Engineer: The target is a type II toxin-antitoxin system death-on-curing family toxin from Altericroceibacterium indicum.

Target sequence: MFAQKICSAARWIASPKRWPALVNEPRWLSVDDLITFNRLAVQQTGEPFSIRDQKLLESAWAKPQNHKTTKPQNHWHYGEQDIVLLAVQLLLDIARDHPFEQGNKRTAFAAADAFLYLNGYEMHAPDGTPLADLIVQAITGDVDEAMLISAVAWSTKAI

Starting minibinder: SLSDFYSFLSSISGLSKKEQKEIVNDLLNLLRYIRRREASRSSARKAAEEFMRFYGLSKDNFKELLKLLKKAVKKWFGRDFVEIVDFVLDVLDD

This is the structural model for those sequences.
């Protein structure tokens, strides 16, 4: 489901925009970046590139940027969780809203991975498919998205 | 399974519905905090005891939550997740 080649290319595309700032102001991917990630995903599978709904694409792109991180202080705070939270929100928005005709889950994962990389973090998923399986369950709502945020945070390191 | 974890969680008297919704994320954050910041047994015990005081948990209930959480979610986390949970459980046996 989540091809390593797409994530490597997405990180390369994001790398010129990379800023060493920690969590003061997140660096954001562009709508064109998301389109590029989808083109790469569907090229790998021989599927045609098509945007199903441009408004949904722009909405999925914008939603995490409007998120207020006015989190209640719950006791165990750390800064990278805010960046991971935004990456997961971007992932779920793209995967659930289906702005492309094909490759939405692959694009969503590549976007989240590139967003983390752009903001100074690198995800090292566990071997096999357990994180991909959790992502599918979070997309469908079978598992709370807070669990996905926690699992991604566990697998993510500062560069 | 997560259903076993939530079933046990709901059986603990003294936890409000709000606390039941918040505790799993806070518990995972506690474990990540211990992993990132602490190797010392005394620091881990102190953090775990602060967690227990905040939620009004007995040591027995806290340890059971950790065991059930480990079983339910270890597949989604890296190999060291089990090691961190077991470290905390061992620290509390002292």
């Amino acid at each position: 489901m989540f091809a390593q080649k797409i994530c490597s290319a997405a990180r390369w595309i994001a790398s010129p925009k990379r800023w060493p700032a920690l969590v003061n102001e997140p660096r954001w991917l562009s709508v064109d970046d998301l389109i590029t990630f989808n083109r790469l995903a569907v090229q790998q599978t021989g599927e045609p590139f098509s945007i199903r709904d441009q408004k949904l694409l722009e909405s999925a792109w914008a939603k995490p940027q409007n998120h207020k991180t006015t989190k209640p202080q719950n006791h165990w705070h750390y800064g990278e969780q805010d960046i991971v939270l935004l990456a997961v929100q971007l992932l779920l928005d793209i995967a659930r809203d289906h702005p492309f005709e094909q490759g939405n889950k692959r694009t969503a994962f590549a976007a989240a991975d590139a967003f983390l990389y752009l903001n100074g973090y690198e995800m090292h998923a566990p071997d096999g498919t357990p994180l991909a399986d959790l992502i599918v369950q979070a997309i469908t709502g079978d598992v709370d998205e807070a669990m996905l945020i926690s699992a991604v945070a566990w697998s993510t390191k500062a560069i | 399974s997560l259903s076993d974890f939530y079933s046990f969680l709901s059986s603990i008297s003294g936890l409000s519905k709000k606390e039941q919704k918040e505790i799993v994320n806070d518990l995972l954050n506690l474990l990540r905090y211990i992993r990132r910041r602490e190797a010392s047994r005394s620091s881990a015990r102190k953090a775990a005891e602060e967690f227990m005081r905040f939620y009004g948990l007995s040591k027995d209930n806290f340890k059971e939550l950790l065991k059930l959480l480990k079983k339910a979610v270890k597949k989604w986390f890296g190999r060291d997740f089990v090691e961190i949970v077991d470290f905390v459980l061992d620290v509390l046996d002292d």

Analyst: All structures and binding effects here come from computation rather than measurement.

Engineer: What does R32K do in the binder's second helix?

Analyst: It is predicted to diminish binding. Lysine keeps arginine's salt bridge to target Glu80 and packing on Ala153 and Trp154, adding a hydrogen bond to the Ala153 backbone. However, it loses target Tyr78, while binder Leu28 loses target Met147, which may explain the cost.

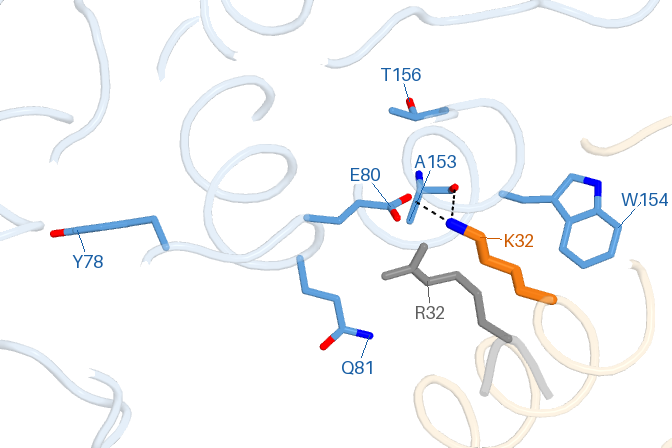
R32K near target Tyr78, Glu80 and Trp154, with the old side chain gray, the new one orange and target residues blue. These views use one predicted model apiece and draw its polar contacts as dashes; the text counts only contacts that most of the models share.

Engineer: Back on the starting design, what about D26H, F77S and D80E?

Analyst: A large predicted loss, with no reliable placement of the binder. Originally, binder Asp26 touches target Trp76, Asp80 hydrogen-bonds to target Trp154, and Phe77 covers target Met147, Ser150, Ala151 and Trp154. Serine probably cannot replace that broad ring, though no substitution is isolated.

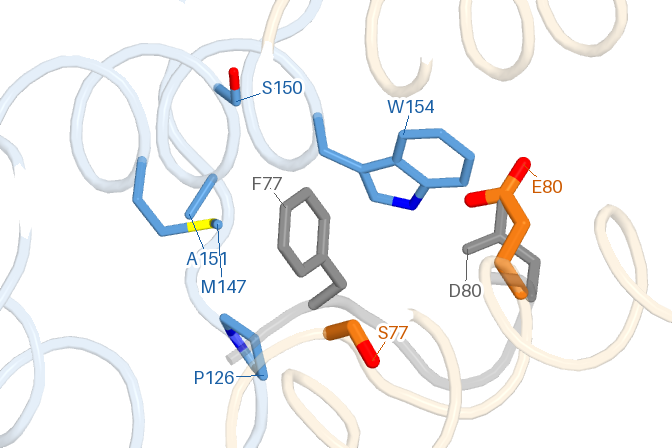
F77S and D80E, overlaid on the earlier pose, near target Met147, Ser150 and Trp154.

Engineer: And D26N, R36L and F81M?

Analyst: The predicted effect is negative. Binder Asn26 and Met81 still contact target Trp76 and Trp154, respectively, but leucine cannot make Arg36's salt bridge to target Glu80. Binder Asp80 also loses its hydrogen bond. These polar losses may outweigh new packing on target Met147 and Tyr78.

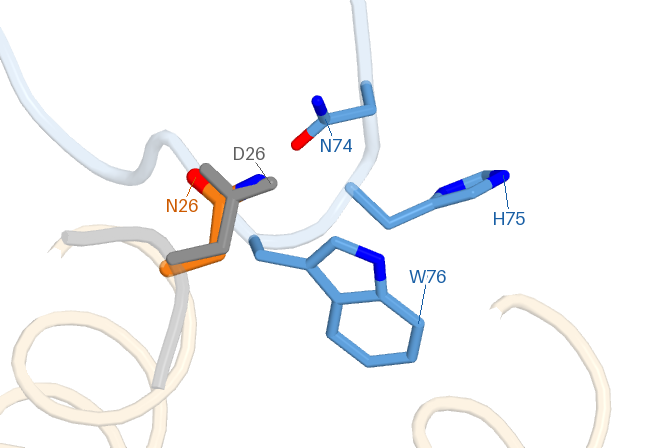
D26N beside target Asn74, His75 and Trp76.

Engineer: How do L31F, R32V and V73R fare?

Analyst: They are predicted to be very damaging, leaving no trustworthy pose. In the reference, binder Leu31 and Arg32 lie against target Trp154, and Val73, in the fourth helix, against target Met147. Putting a charge beside methionine could be costly, but any of the three might be responsible.

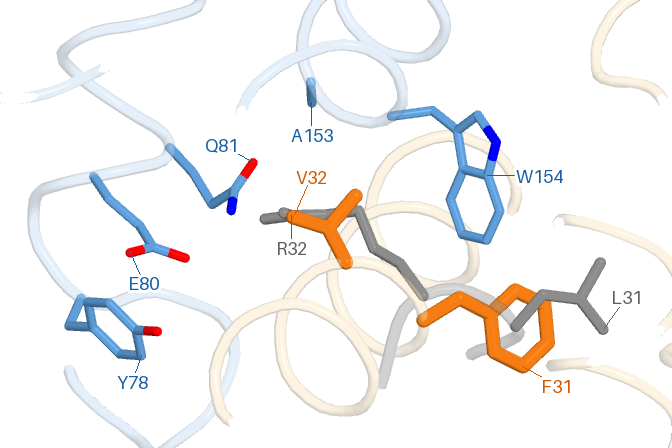
R32V and L31F near target Tyr78, Glu80 and Trp154.

Engineer: What about W76L, at the binder's own Trp76?

Analyst: It is expected to hurt badly, and the binding pose becomes uncertain. This fourth-helix tryptophan spans target Pro130, Leu134 and Met147. Leucine is also hydrophobic, but probably too small for that patch.

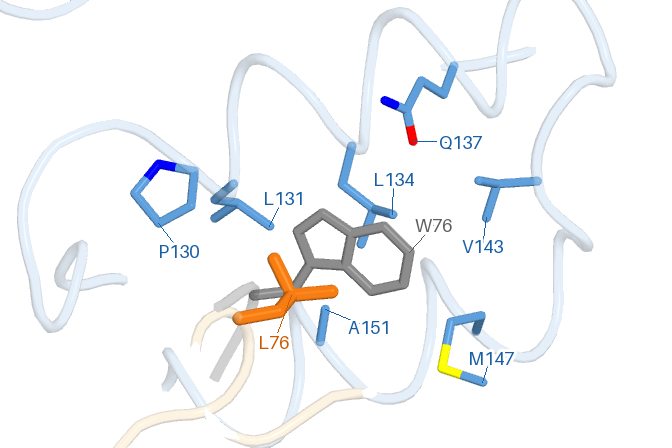
W76L near target Pro130, Leu134 and Met147.

Engineer: And F51W, in the third helix?

Analyst: It is predicted to be tolerated, without displacing the reference. Either ring rests on target Trp76, so the extra bulk apparently adds little, even with binder Tyr33 now reaching target Tyr78.

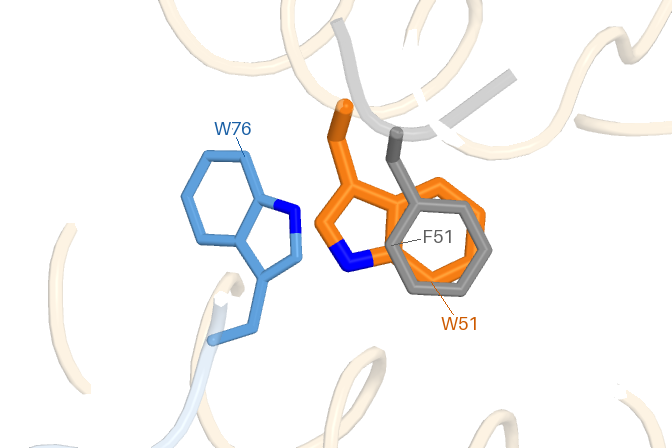
F51W beside target Trp76.

Engineer: What does nearby F54M do?

Analyst: It is predicted to boost binding, and becomes the reference. Binder Phe54 has no consistent target contact, whereas methionine reaches target Trp76, perhaps because it can bend where a ring cannot. The Tyr33 contact with target Tyr78 appears too, but that brought no benefit last round.

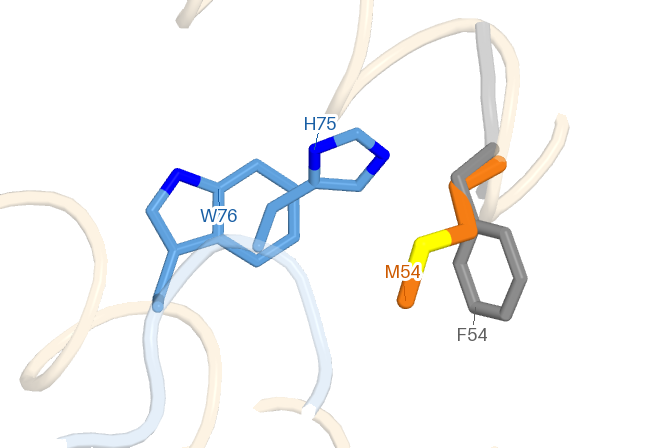
F54M near target His75 and Trp76.

Engineer: Building on that, what about L30Y, R35E and V73I?

Analyst: The predicted effect is neutral, so none is kept. The three positions still touch target Trp76, Trp154 and Met147, respectively. Glutamate lacks binder Arg35's hydrogen bond to the Trp154 backbone, and bonds to target Ser150 and Gln81 disappear, perhaps offset by added packing on target Trp76 and Tyr78.

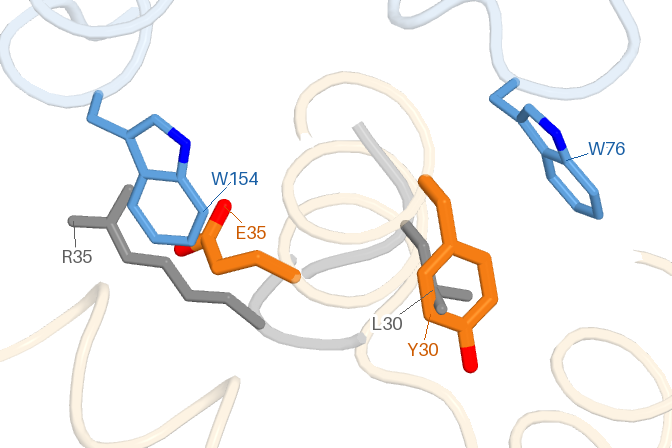
R35E and L30Y with target Trp154 and Trp76.

Engineer: How about N29D, R32I and A47N?

Analyst: A predicted gain, and all three enter the reference. Binder Asp29 keeps the hydrogen bond to target Gln81, adds one to Asn74, and pairs its new charge with Lys71. Binder Ile32 gives up arginine's polar links to target Glu80 and Gln81, packing against Ser150 and Trp154. Binder Asn47 contacts and hydrogen-bonds to target Trp76, which alanine only grazes. This round cannot apportion the credit.

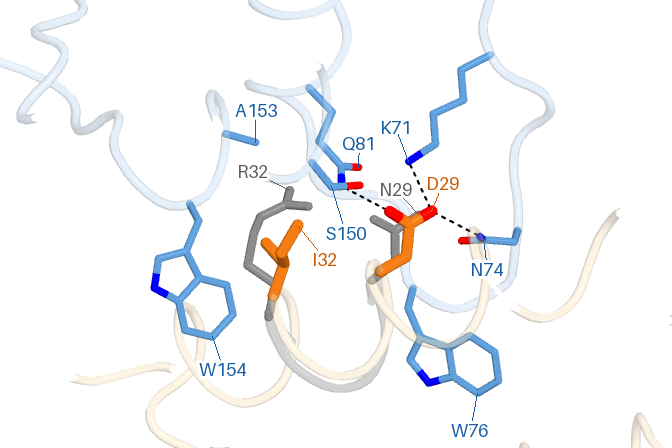
R32I and N29D near target Lys71, Asn74, Gln81, Ser150 and Trp154.

Engineer: And K71D, at the binder's Lys71?

Analyst: No real change is predicted, and the reference stands. Neither side chain engages the target steadily from this fourth-helix position, which probably makes the charge reversal harmless. Binder Glu50 loses contact with target Trp76 at no evident cost.

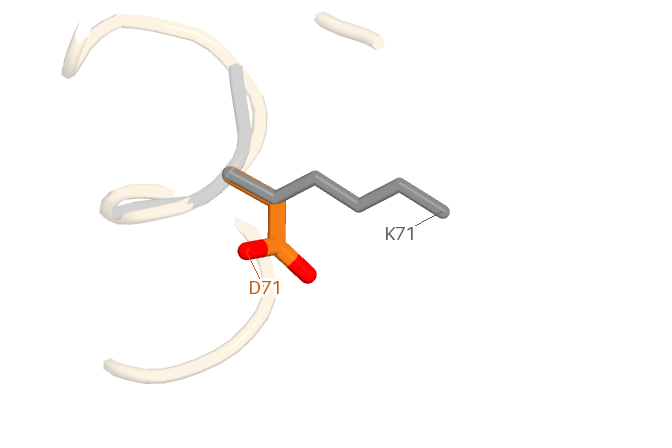
K71D, with no target residue close enough to be drawn.

Engineer: What happens with L30P, R36M and F81Y?

Analyst: They are predicted to diminish binding sharply, and no convincing complex forms. In the reference, binder Leu30 and Phe81 touch target Trp76 and Trp154, while Arg36 bonds to target Glu80 and the backbones of Ala153 and Thr156. Methionine cannot reproduce that network, and proline may disrupt the second helix, but their effects are inseparable here.

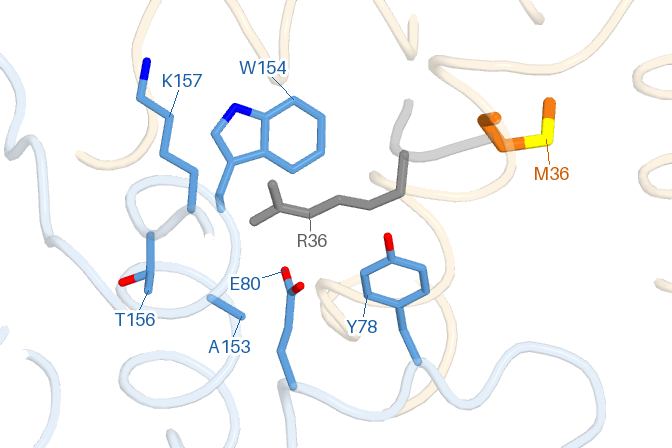
R36M, overlaid on the earlier pose, near target Glu80, Ala153 and Thr156.

Engineer: What about R35H?

Analyst: It is predicted to be advantageous, and is carried forward. Histidine drops arginine's hydrogen bond to the target Trp154 backbone but still packs on that residue, where a compact ring may sit better. Binder Asp26 and Leu28 pick up target Trp76 and Ala146, while Val73 and Trp76 lose target Met147 and Asp80 loses its hydrogen bond, so contacts only partly explain the result.

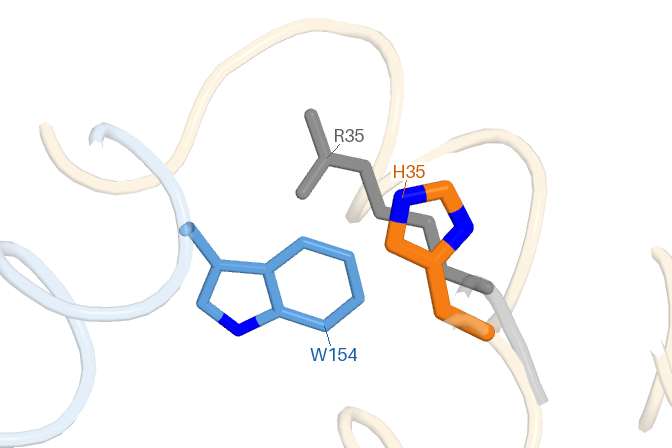
R35H beside target Trp154.

Engineer: And V73E?

Analyst: The predicted effect is strongly negative. Both side chains only brush target Met147, so direct contact explains little. Elsewhere, packing shifts and binder Lys21 loses its salt bridge to target Asp144. Charge may be unwelcome here, which would fit arginine appearing in a damaging combination and isoleucine in a tolerated one.

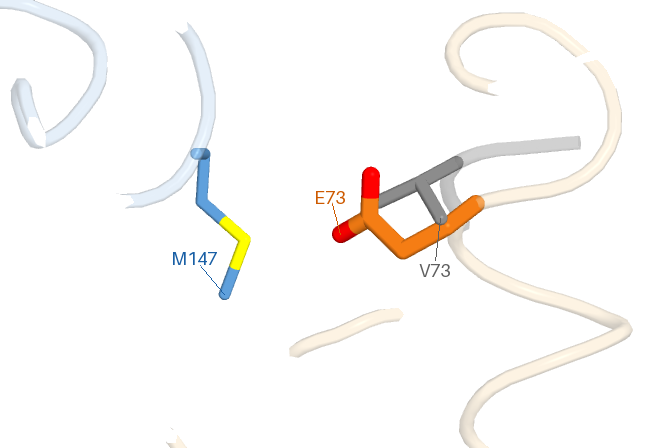
V73E near target Met147.

Engineer: What does reverting with D29N do?

Analyst: It is expected neither to help nor to hurt, so aspartate stays. Asparagine keeps the packing on target Trp76 without the Lys71 salt bridge or Gln81 hydrogen bond. Those links seem dispensable, suggesting that the earlier gain owes more to R32I, A47N or both.

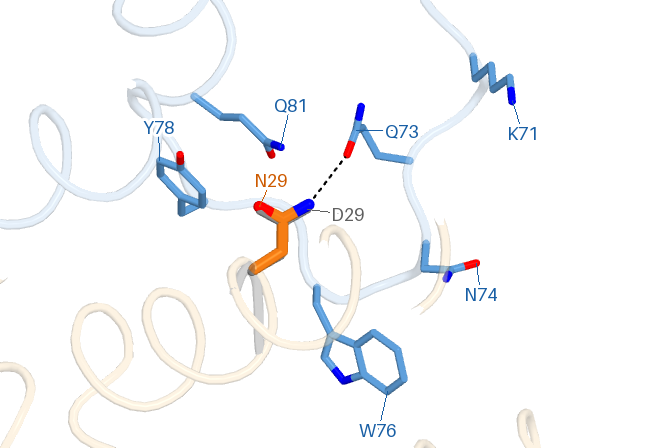
D29N near target Lys71, Trp76 and Gln81.

Engineer: How about Y33F?

Analyst: It is predicted to be tolerated, leaving the reference unchanged. Both rings lie against target Trp76, so the hydroxyl appears to contribute little.

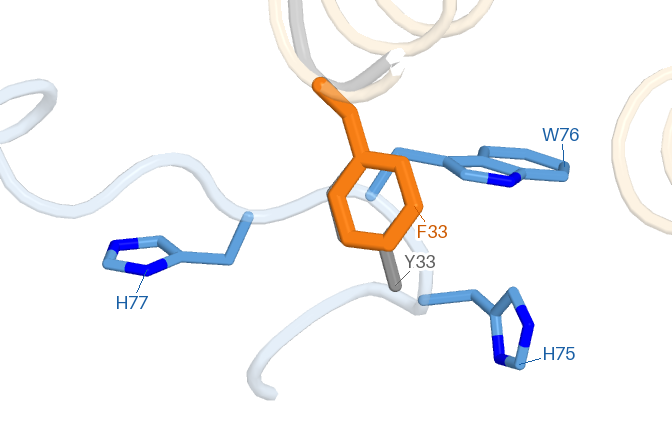
Y33F beside target His75, Trp76 and His77.

Engineer: And D29Y, Y33L and F81M?

Analyst: A large predicted loss. Binder Tyr29 abandons target Lys71 and Trp76 to lie against Glu80, Gln81, Val84 and Ala153. Binder Leu33 touches target Trp76 and Tyr78, and Met81 retains target Trp154. The pose moves, and binder Lys21 loses its salt bridge. Since asparagine is tolerated at 29, tyrosine's bulk is a likelier problem than the missing charge, although the other substitutions may contribute.

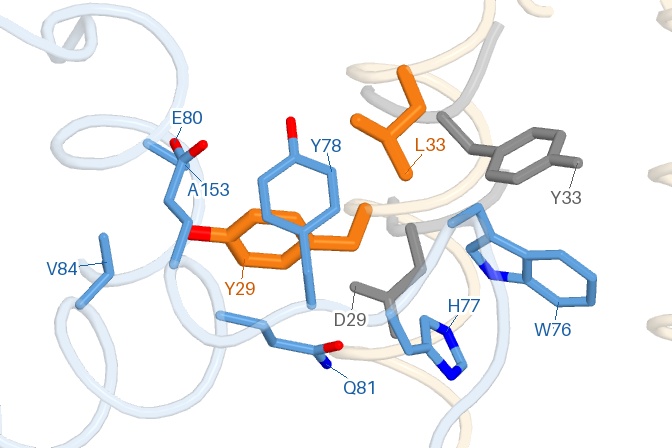
D29Y and Y33L near target Trp76, Tyr78, Glu80 and Gln81.

Engineer: Which design is best overall, and what does this target want?

Analyst: The best combines F54M, N29D, R32I, A47N and R35H. It is predicted to bind far better than the start, with a confidently modelled interface.

Final sequence: SLSDFYSFLSSISGLSKKEQKEIVNDLLDLLIYIHRREASRSSARKNAEEFMRMYGLSKDNFKELLKLLKKAVKKWFGRDFVEIVDFVLDVLDD

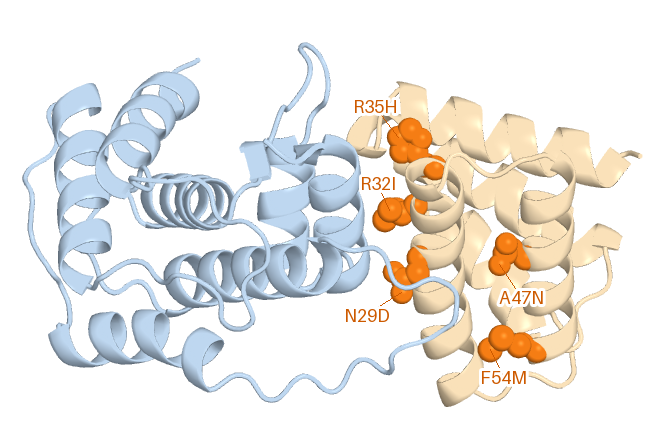
The final complex, with the target pale blue, the binder pale orange and side chains differing from the start as orange spheres.

Analyst: The predictions favor enclosing two target tryptophans. Target Trp76 is surrounded by binder positions 26, 29, 30, 33, 47, 50, 51 and 54, with methionine preferred over phenylalanine at 54 and either tested ring acceptable at 33 and 51. Target Trp154 takes binder Ile32, His35, Phe77, Asp80, Phe81 and Ile84, a largely hydrophobic set in which histidine is preferred over arginine at 35.

They also favor the binder's large Trp76 against target Pro130 and Leu134, and an uncharged side chain at 73. Less certainly, because the evidence comes from combined substitutions, they favor binder Phe77, Arg36 paired with target Glu80, and a small polar residue at 29. The clearest changes to avoid are W76L, V73E and R32K, while bulk at 29 and proline at 30 remain suspect.